Fitting a minibinder to a universal stress protein

A greasy patch bordered by charges poses a double problem: a binder must cover the hydrocarbon without stranding polar groups away from water. Our target, a universal stress protein from Streptomycetaceae, offered such a surface.

Target sequence: MVVVNHVTTGHRRIVVGADGSEHSLAALTYAFDQASLRDAELHAVHAWVHPGPHALVSAAQDAAAKEHRQALDEWLAPLREEHPDVEVVEHVPDEDPVLALARASDRADLLVVGSRGRGGFRGLALGSVSHHMLQFSQCPLAVVRP

The starting 65-residue minibinder: PSVAMIFFLIDYFIEEAAGNEEYREELRRLRDELRREAEGASREERRRIAERFFEKLVSIVRANQ

Modelled complex:
């Protein structure tokens, strides 16, 4: 007996962080493969931080946001072509990358990050991360190396 | 994010804050406060605690960017 309609009626969701680095591109490739295999929606998050509270010109902020969205589009383009079946939702929040990923991963089935990047989980031992995630199992984490 | 994830995030930012002891101490105080509030808390209480403390963490990180 399979009563999976309630389990599958919510969005199946994979979150991936992207910053244009070699590790980030490997993470995107893995996330697309997983989204295809799981028939899940892929949420690609490219977080950027504008120059502090001193960035007072709205036009400059809008231009920066557009530039970051264009960069994300460029990174995604070849993978979208390879995986036309994967529905991709793009996010370019003006927020610390780690906090943006943590927020985006609420209700995600999988969070995918590169092993290194501009603001990834550098500085925390992989064993420490794995230990905590295994104990609390609320959002599995995949750390991808190229 | 869950209470467990917030502990992980706080520890991550403590490591990232090397060289800024005032910032690190602020993060340690947040971690100690979270530990006290989550002790013995019900599932529903832990959810509310997590929501509150995640936003506290966001605020601390933004203030020290």
């Amino acid at each position: 007996m399979v009563v999976v309609n309630h389990v599958t009626t919510g969005h199946r969701r994979i979150v991936v962080g992207a910053d244009g680095s070699e590790h980030s591109l490997a993470a995107l490739t893995y996330a697309f493969d997983q989204a295809s295999l799981r028939d899940a929606e892929l949420h690609a998050v490219h977080a950027w931080v504008h120059p502090g509270p001193h960035a007072l010109v709205s036009a400059a902020q809008d231009a920066a946001a557009k530039e970051h969205r264009q960069a994300l589009d460029e990174w995604l383009a070849p993978l979208r072509e390879e995986h036309p079946d994967v529905e991709v939702v793009e996010h370019v929040p003006d927020e610390d990358p780690v906090l943006a990923l943590a927020r985006a991963s609420d209700r995600a089935d999988l969070l995918v990050v590169g092993s290194r990047g501009r603001g990834g989980f550098r500085g925390l031992a992989l064993g420490s991360v794995s230990h905590h995630m295994l104990q609390f199992s609320q959002c599995p984490l995949a750390v991808v190396r190229p | 994010p869950s209470v467990a994830m917030i502990f992980f995030l706080i520890d991550y930012f403590i490591e990232e804050a090397a060289g800024n002891e005032e910032y690190r101490e602020e993060l340690r105080r947040l971690r100690d406060e979270l530990r006290r509030e989550a002790e013995g808390a019900s599932r529903e209480e832990r959810r509310r605690i997590a929501e509150r403390f995640f936003e506290k963490l966001v605020s601390i990180v933004r203030a020290n960017q």

Nothing here was measured; both structures and outcomes came from computer prediction.

The binder's first helix lay against target V98, L99, A102 and F136, while its third met L99, R103 and an acidic loop around D94. In each round, a script made swaps in the binder, and the variant was compared with the baseline, the best design so far.

We began with P1E, M5R and F8N, at the front of the binder. P1 had touched target A102, M5 had touched M133, and F8 had nestled among F121, L124 and V129. The variant ranked worse and could not be placed reliably. Putting polar groups against nonpolar partners was the likely cost.

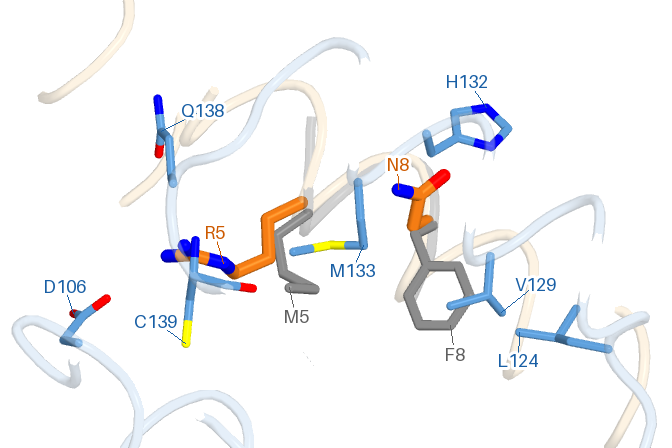
F8N and M5R overlaid on the baseline pose near target V129 and M133, with old side chains gray, new ones orange and target residues blue. Each close-up shows one of several predicted models, with close polar atoms joined by dashes; some don't hold up in repeat predictions, and the text doesn't count them.

Round two tried A4L and L9V in the first helix, where A4 met target F136 and L9 met A102. The ranking hardly moved. L4 still reached F136 and V9 shifted to V98, apparently trading one greasy contact for another.

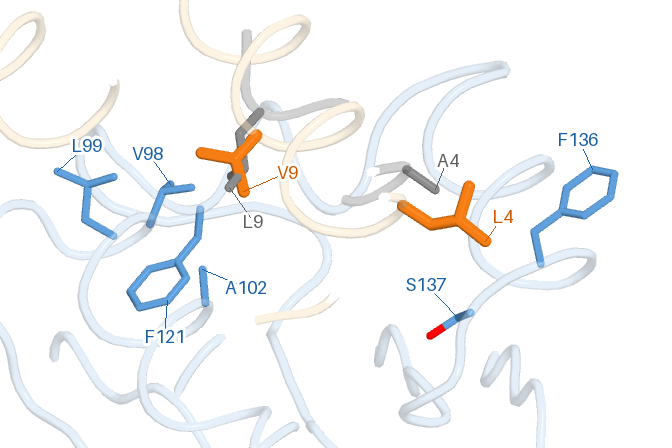
L9V and A4L near target V98, A102 and F136.

Next, F8Y added a hydroxyl to the ring lying against target F121, L124 and V129. This variant ranked about level with the baseline. The tyrosine kept V129 and exchanged the others for H132, suggesting that the original arrangement was not essential.

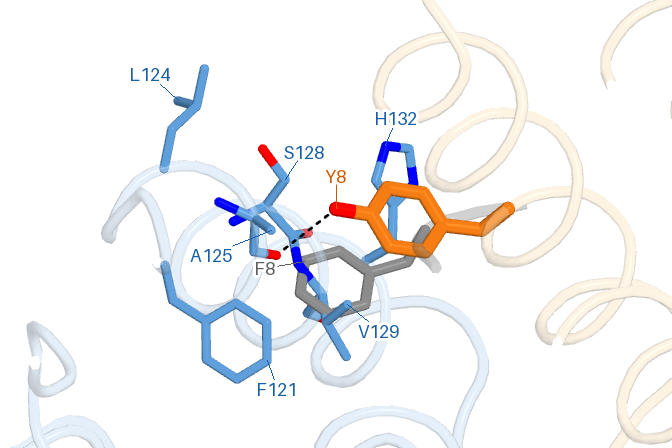
F8Y near target F121, L124, V129 and H132.

S2T altered a loop residue that only grazed target Q138. The modelled interaction was essentially unchanged. Threonine grazed Q138 too, so its extra methyl presumably had little to do.

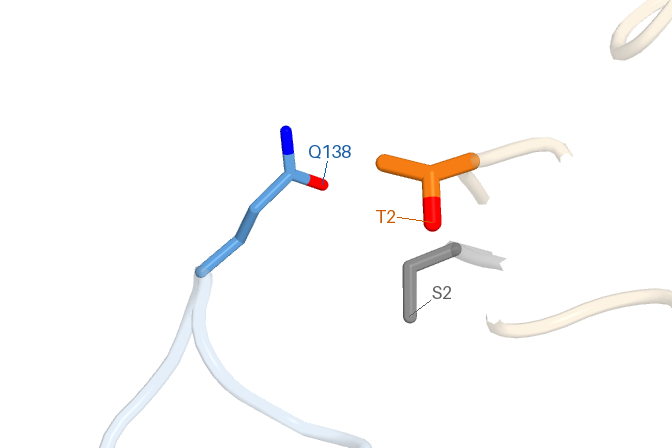
S2T beside target Q138.

In the third helix, F54Y modified a ring resting on target L99, A102 and R103. It ranked worse. The tyrosine hydrogen-bonded to E95 and the L99 backbone but lost A102, as did binder P1. The new bonds may not have repaid the cost of taking a hydroxyl out of water.

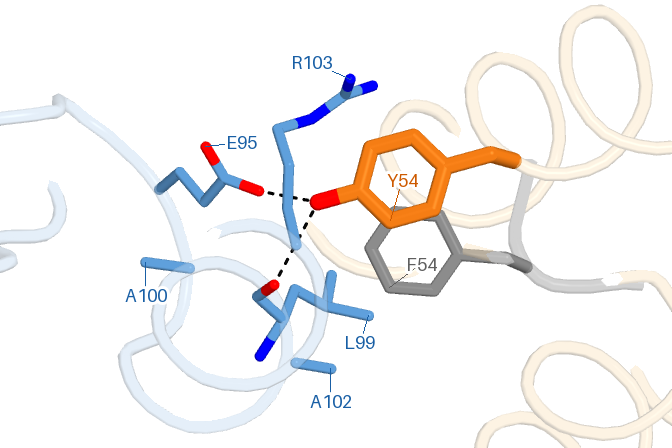
F54Y among target E95, L99, A102 and R103.

Round six combined A41K, R62K and Q65R. Loop residue A41 had no lasting target contact, R62 hydrogen-bonded to the target's D94 backbone, and terminal Q65 touched V49. The modelled interaction got stronger, and all three swaps entered the baseline. K41 stayed clear of the target and K62 kept the backbone bond. R65 retained V49 while adding a salt bridge to D94 and a hydrogen bond to its backbone. That charge pairing was a plausible explanation, though it was not tested alone.

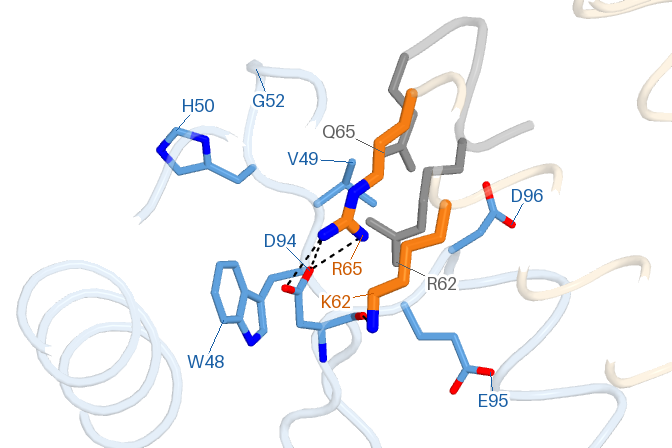
Q65R and R62K near target V49, D94 and D96.

Then came E55Y, L57F and K62R, all in the third helix. E55 had formed a salt bridge with target R103, L57 had touched L99, and K62 had bonded to the D94 backbone. The result ranked far worse, with no dependable binding pose. Since arginine had served at position 62 before, the lost bridge or added bulk seemed likelier causes.

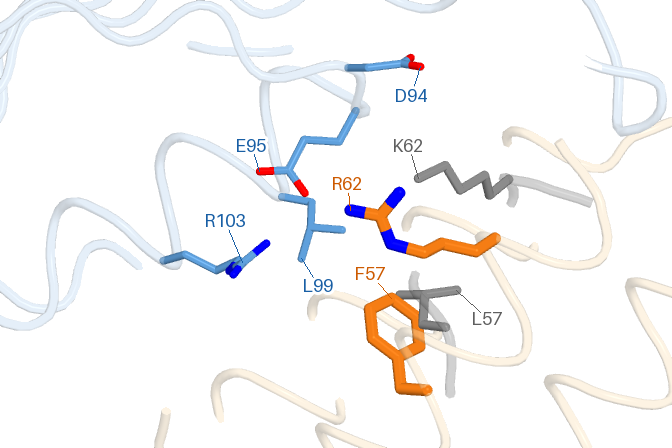
K62R and L57F near target D94 and L99.

E55A, V58F and K62F replaced the same partners of target R103 and D94, along with a valine lying against L99. The modelled interaction got much weaker, and placement was uncertain. Removing charges and crowding in large rings could each have contributed.

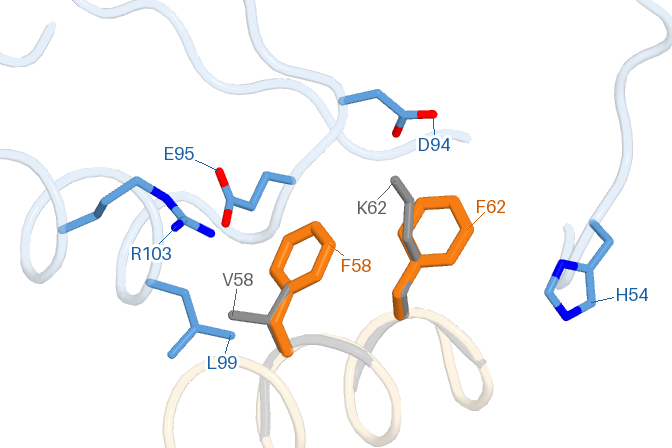
V58F and K62F overlaid on the baseline pose near target D94 and L99.

Round nine brought L9I, F13Y and R65K. L9 now touched target L99, F13 covered D96 and L99, and R65 held V49 and D94. This combination ranked far worse. I9 turned to F136, Y13 hydrogen-bonded to D96, and K65 reached D96 and the G52 backbone while keeping V49. The D94 salt bridge vanished, perhaps outweighing the new bonds.

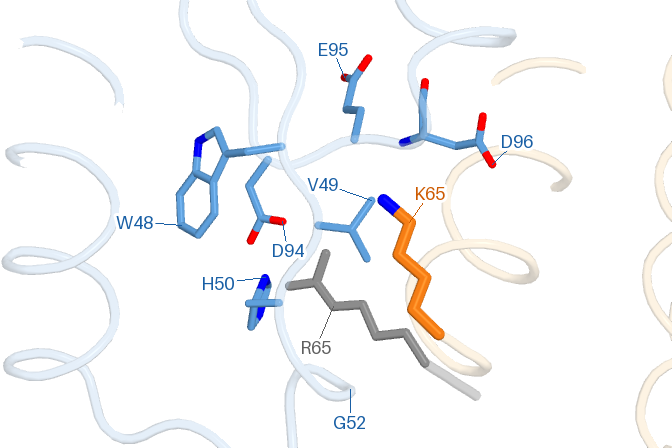
R65K near target V49, G52, D94 and D96.

F8P and L9I changed neighbors in the first helix, where F8 lay on target V129 and H132, and L9 on L99. The pair ranked better and became the baseline. P8 met F136, I9 only brushed L99 and A102, and binder Y12 gained H132. Proline usually disrupts helices, but here losing the large ring may have let this helix settle differently.

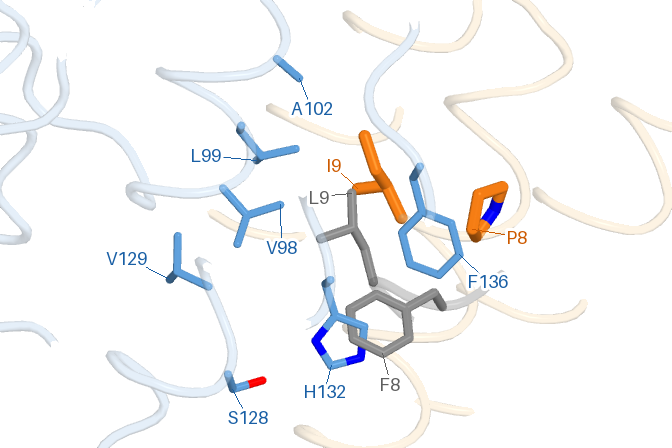
L9I and F8P near target L99, H132 and F136.

S2T returned, joined by F13N. S2 had skimmed target Q138, while F13 had covered D96 and L99. The variant ranked far worse and had no trustworthy pose. S2T alone had been harmless earlier, so suspicion fell on the small, polar asparagine, a poor cover for leucine.

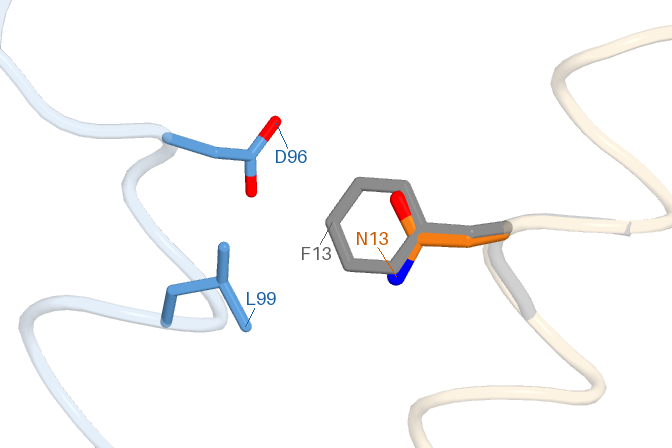
F13N overlaid on the baseline pose beside target D96 and L99.

Round twelve paired F13V with R65Y, replacing the ring over target D96 and L99 and the arginine that met V49 and D94. The modelled interaction got weaker. V13 scarcely reached L99, and Y65 kept V49 without the salt bridge. Either loss could have been responsible.

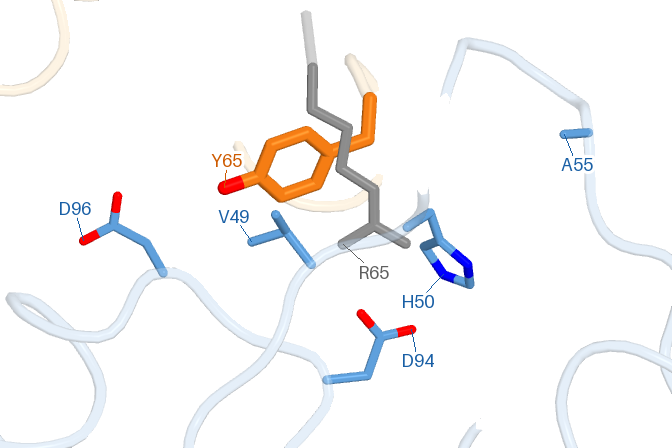
R65Y near target V49, D94 and D96.

S2N and K62P involved residues that by now only brushed target Q138 and D94, respectively. Their ranking was far worse, and the pose was unresolved. Such faint contacts hardly explained it; proline may have distorted the end of the third helix, which positioned binder R65.

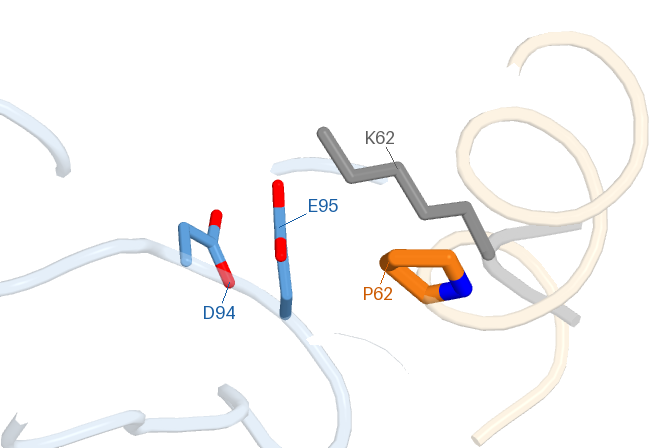
K62P beside target D94 and E95.

Next were F54L, E55R and R65E. F54 had rested on target L99, A102 and R103, while E55 paired with R103 and R65 with D94. The modelled interaction became much weaker, leaving no credible pose. Both salt bridges had become potential repulsions, a likely penalty alongside the loss of the ring.

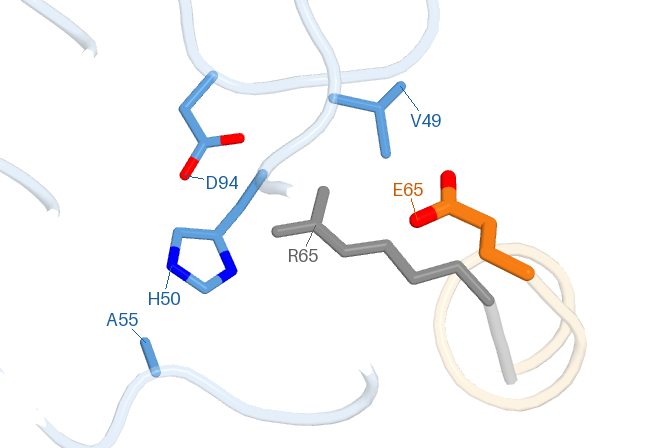
R65E near target V49 and D94.

I9L restored leucine where isoleucine had only skimmed target L99 and A102. It ranked better and was carried forward. L9 packed against both L99 and F136, although binder P8 lost F136, and M5 and F54 lost A102. Leucine, branching farther from the backbone, probably spanned this gap more comfortably. With position 9 restored, F8P stood alone as the difference from the round-six design, so it had been beneficial in the model.

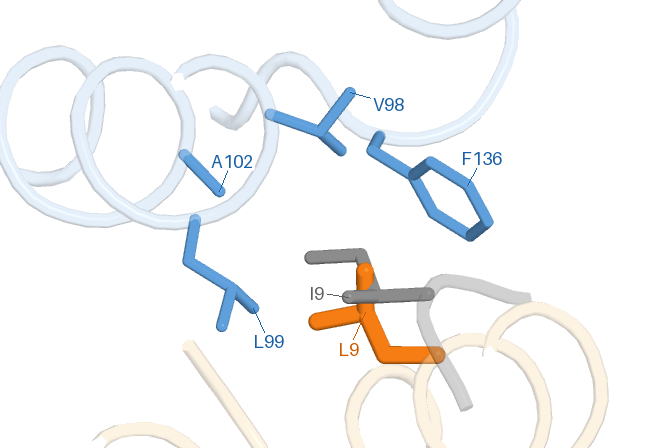
I9L among target V98, L99, A102 and F136.

Round sixteen tried P1I, S2R and E16R. P1 touched target A102, S2 grazed Q138, and E16 had no persistent partner. The ranking stayed about the same. I1 added D106 and Q138, R2 made no lasting contact, and R16 hydrogen-bonded to H132. Extra contacts at these edges evidently brought no net gain.

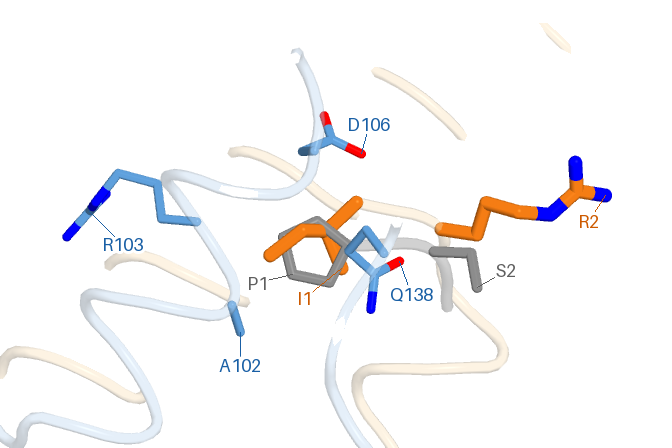
P1I and S2R near target A102, D106 and Q138.

L9M, E55D and R65E replaced the leucine spanning target L99 and F136, and the residues paired with R103 and D94. This design ranked far worse. M9 kept only F136, and D55 preserved the R103 bridge. E65 lost D94 and sat near the like-charged D96, making repulsion a reasonable suspect.

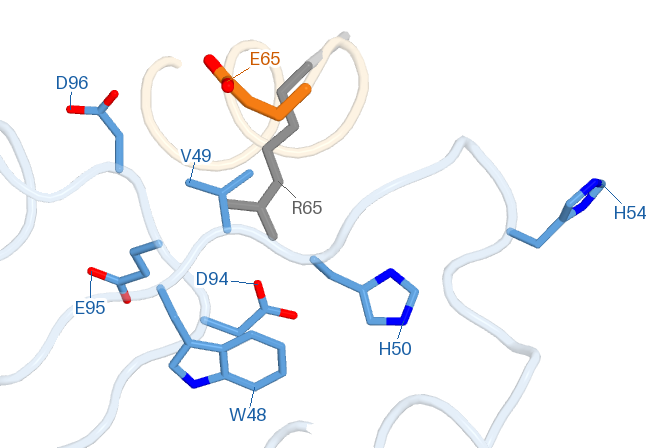
R65E near target V49, D94 and D96.

L9Y, F13E and E55D changed the leucine on target L99 and F136, the ring on D96 and L99, and the partner of R103. The modelled interaction got far weaker, with no reliable placement. A glutamate beside D96 and L99 probably suited neither, and tyrosine may have crowded position 9.

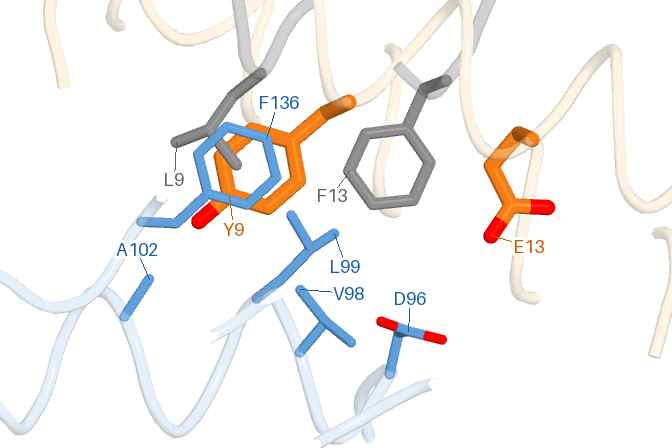
L9Y and F13E near target D96, L99 and F136.

The best design overall came from round fifteen, carrying F8P, A41K, R62K and Q65R. It ranked far better than the start, with a confidently predicted interface.

Its sequence: PSVAMIFPLIDYFIEEAAGNEEYREELRRLRDELRREAEGKSREERRRIAERFFEKLVSIVKANR

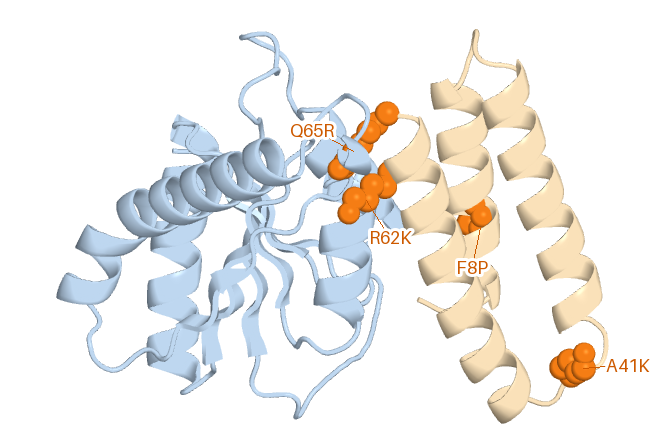
The final complex, with the target pale blue, the binder pale orange and side chains differing from the start as orange spheres.

What did this target want? The predictions favored a nonpolar cover over target L99, supplied by binder L9, F13, F54, L57, V58 and V61, with M5, L9 and Y12 against target F136. Leucine beat isoleucine at position 9, phenylalanine beat tyrosine at 54, and proline beat phenylalanine at 8. Around that core, they favored complementary charges: binder E55 facing target R103, and binder K62 and R65 bridging to target D94.

They disfavored variants with a smaller or more polar residue at binder position 13, added bulk at 57 or 58, proline at 62, or reversed charges at 55 and 65, although those swaps always came with others. Above all, the predictions favored keeping the greasy center covered and the flanking charges paired, since extra hydrogen bonds alone did not ensure a better ranking.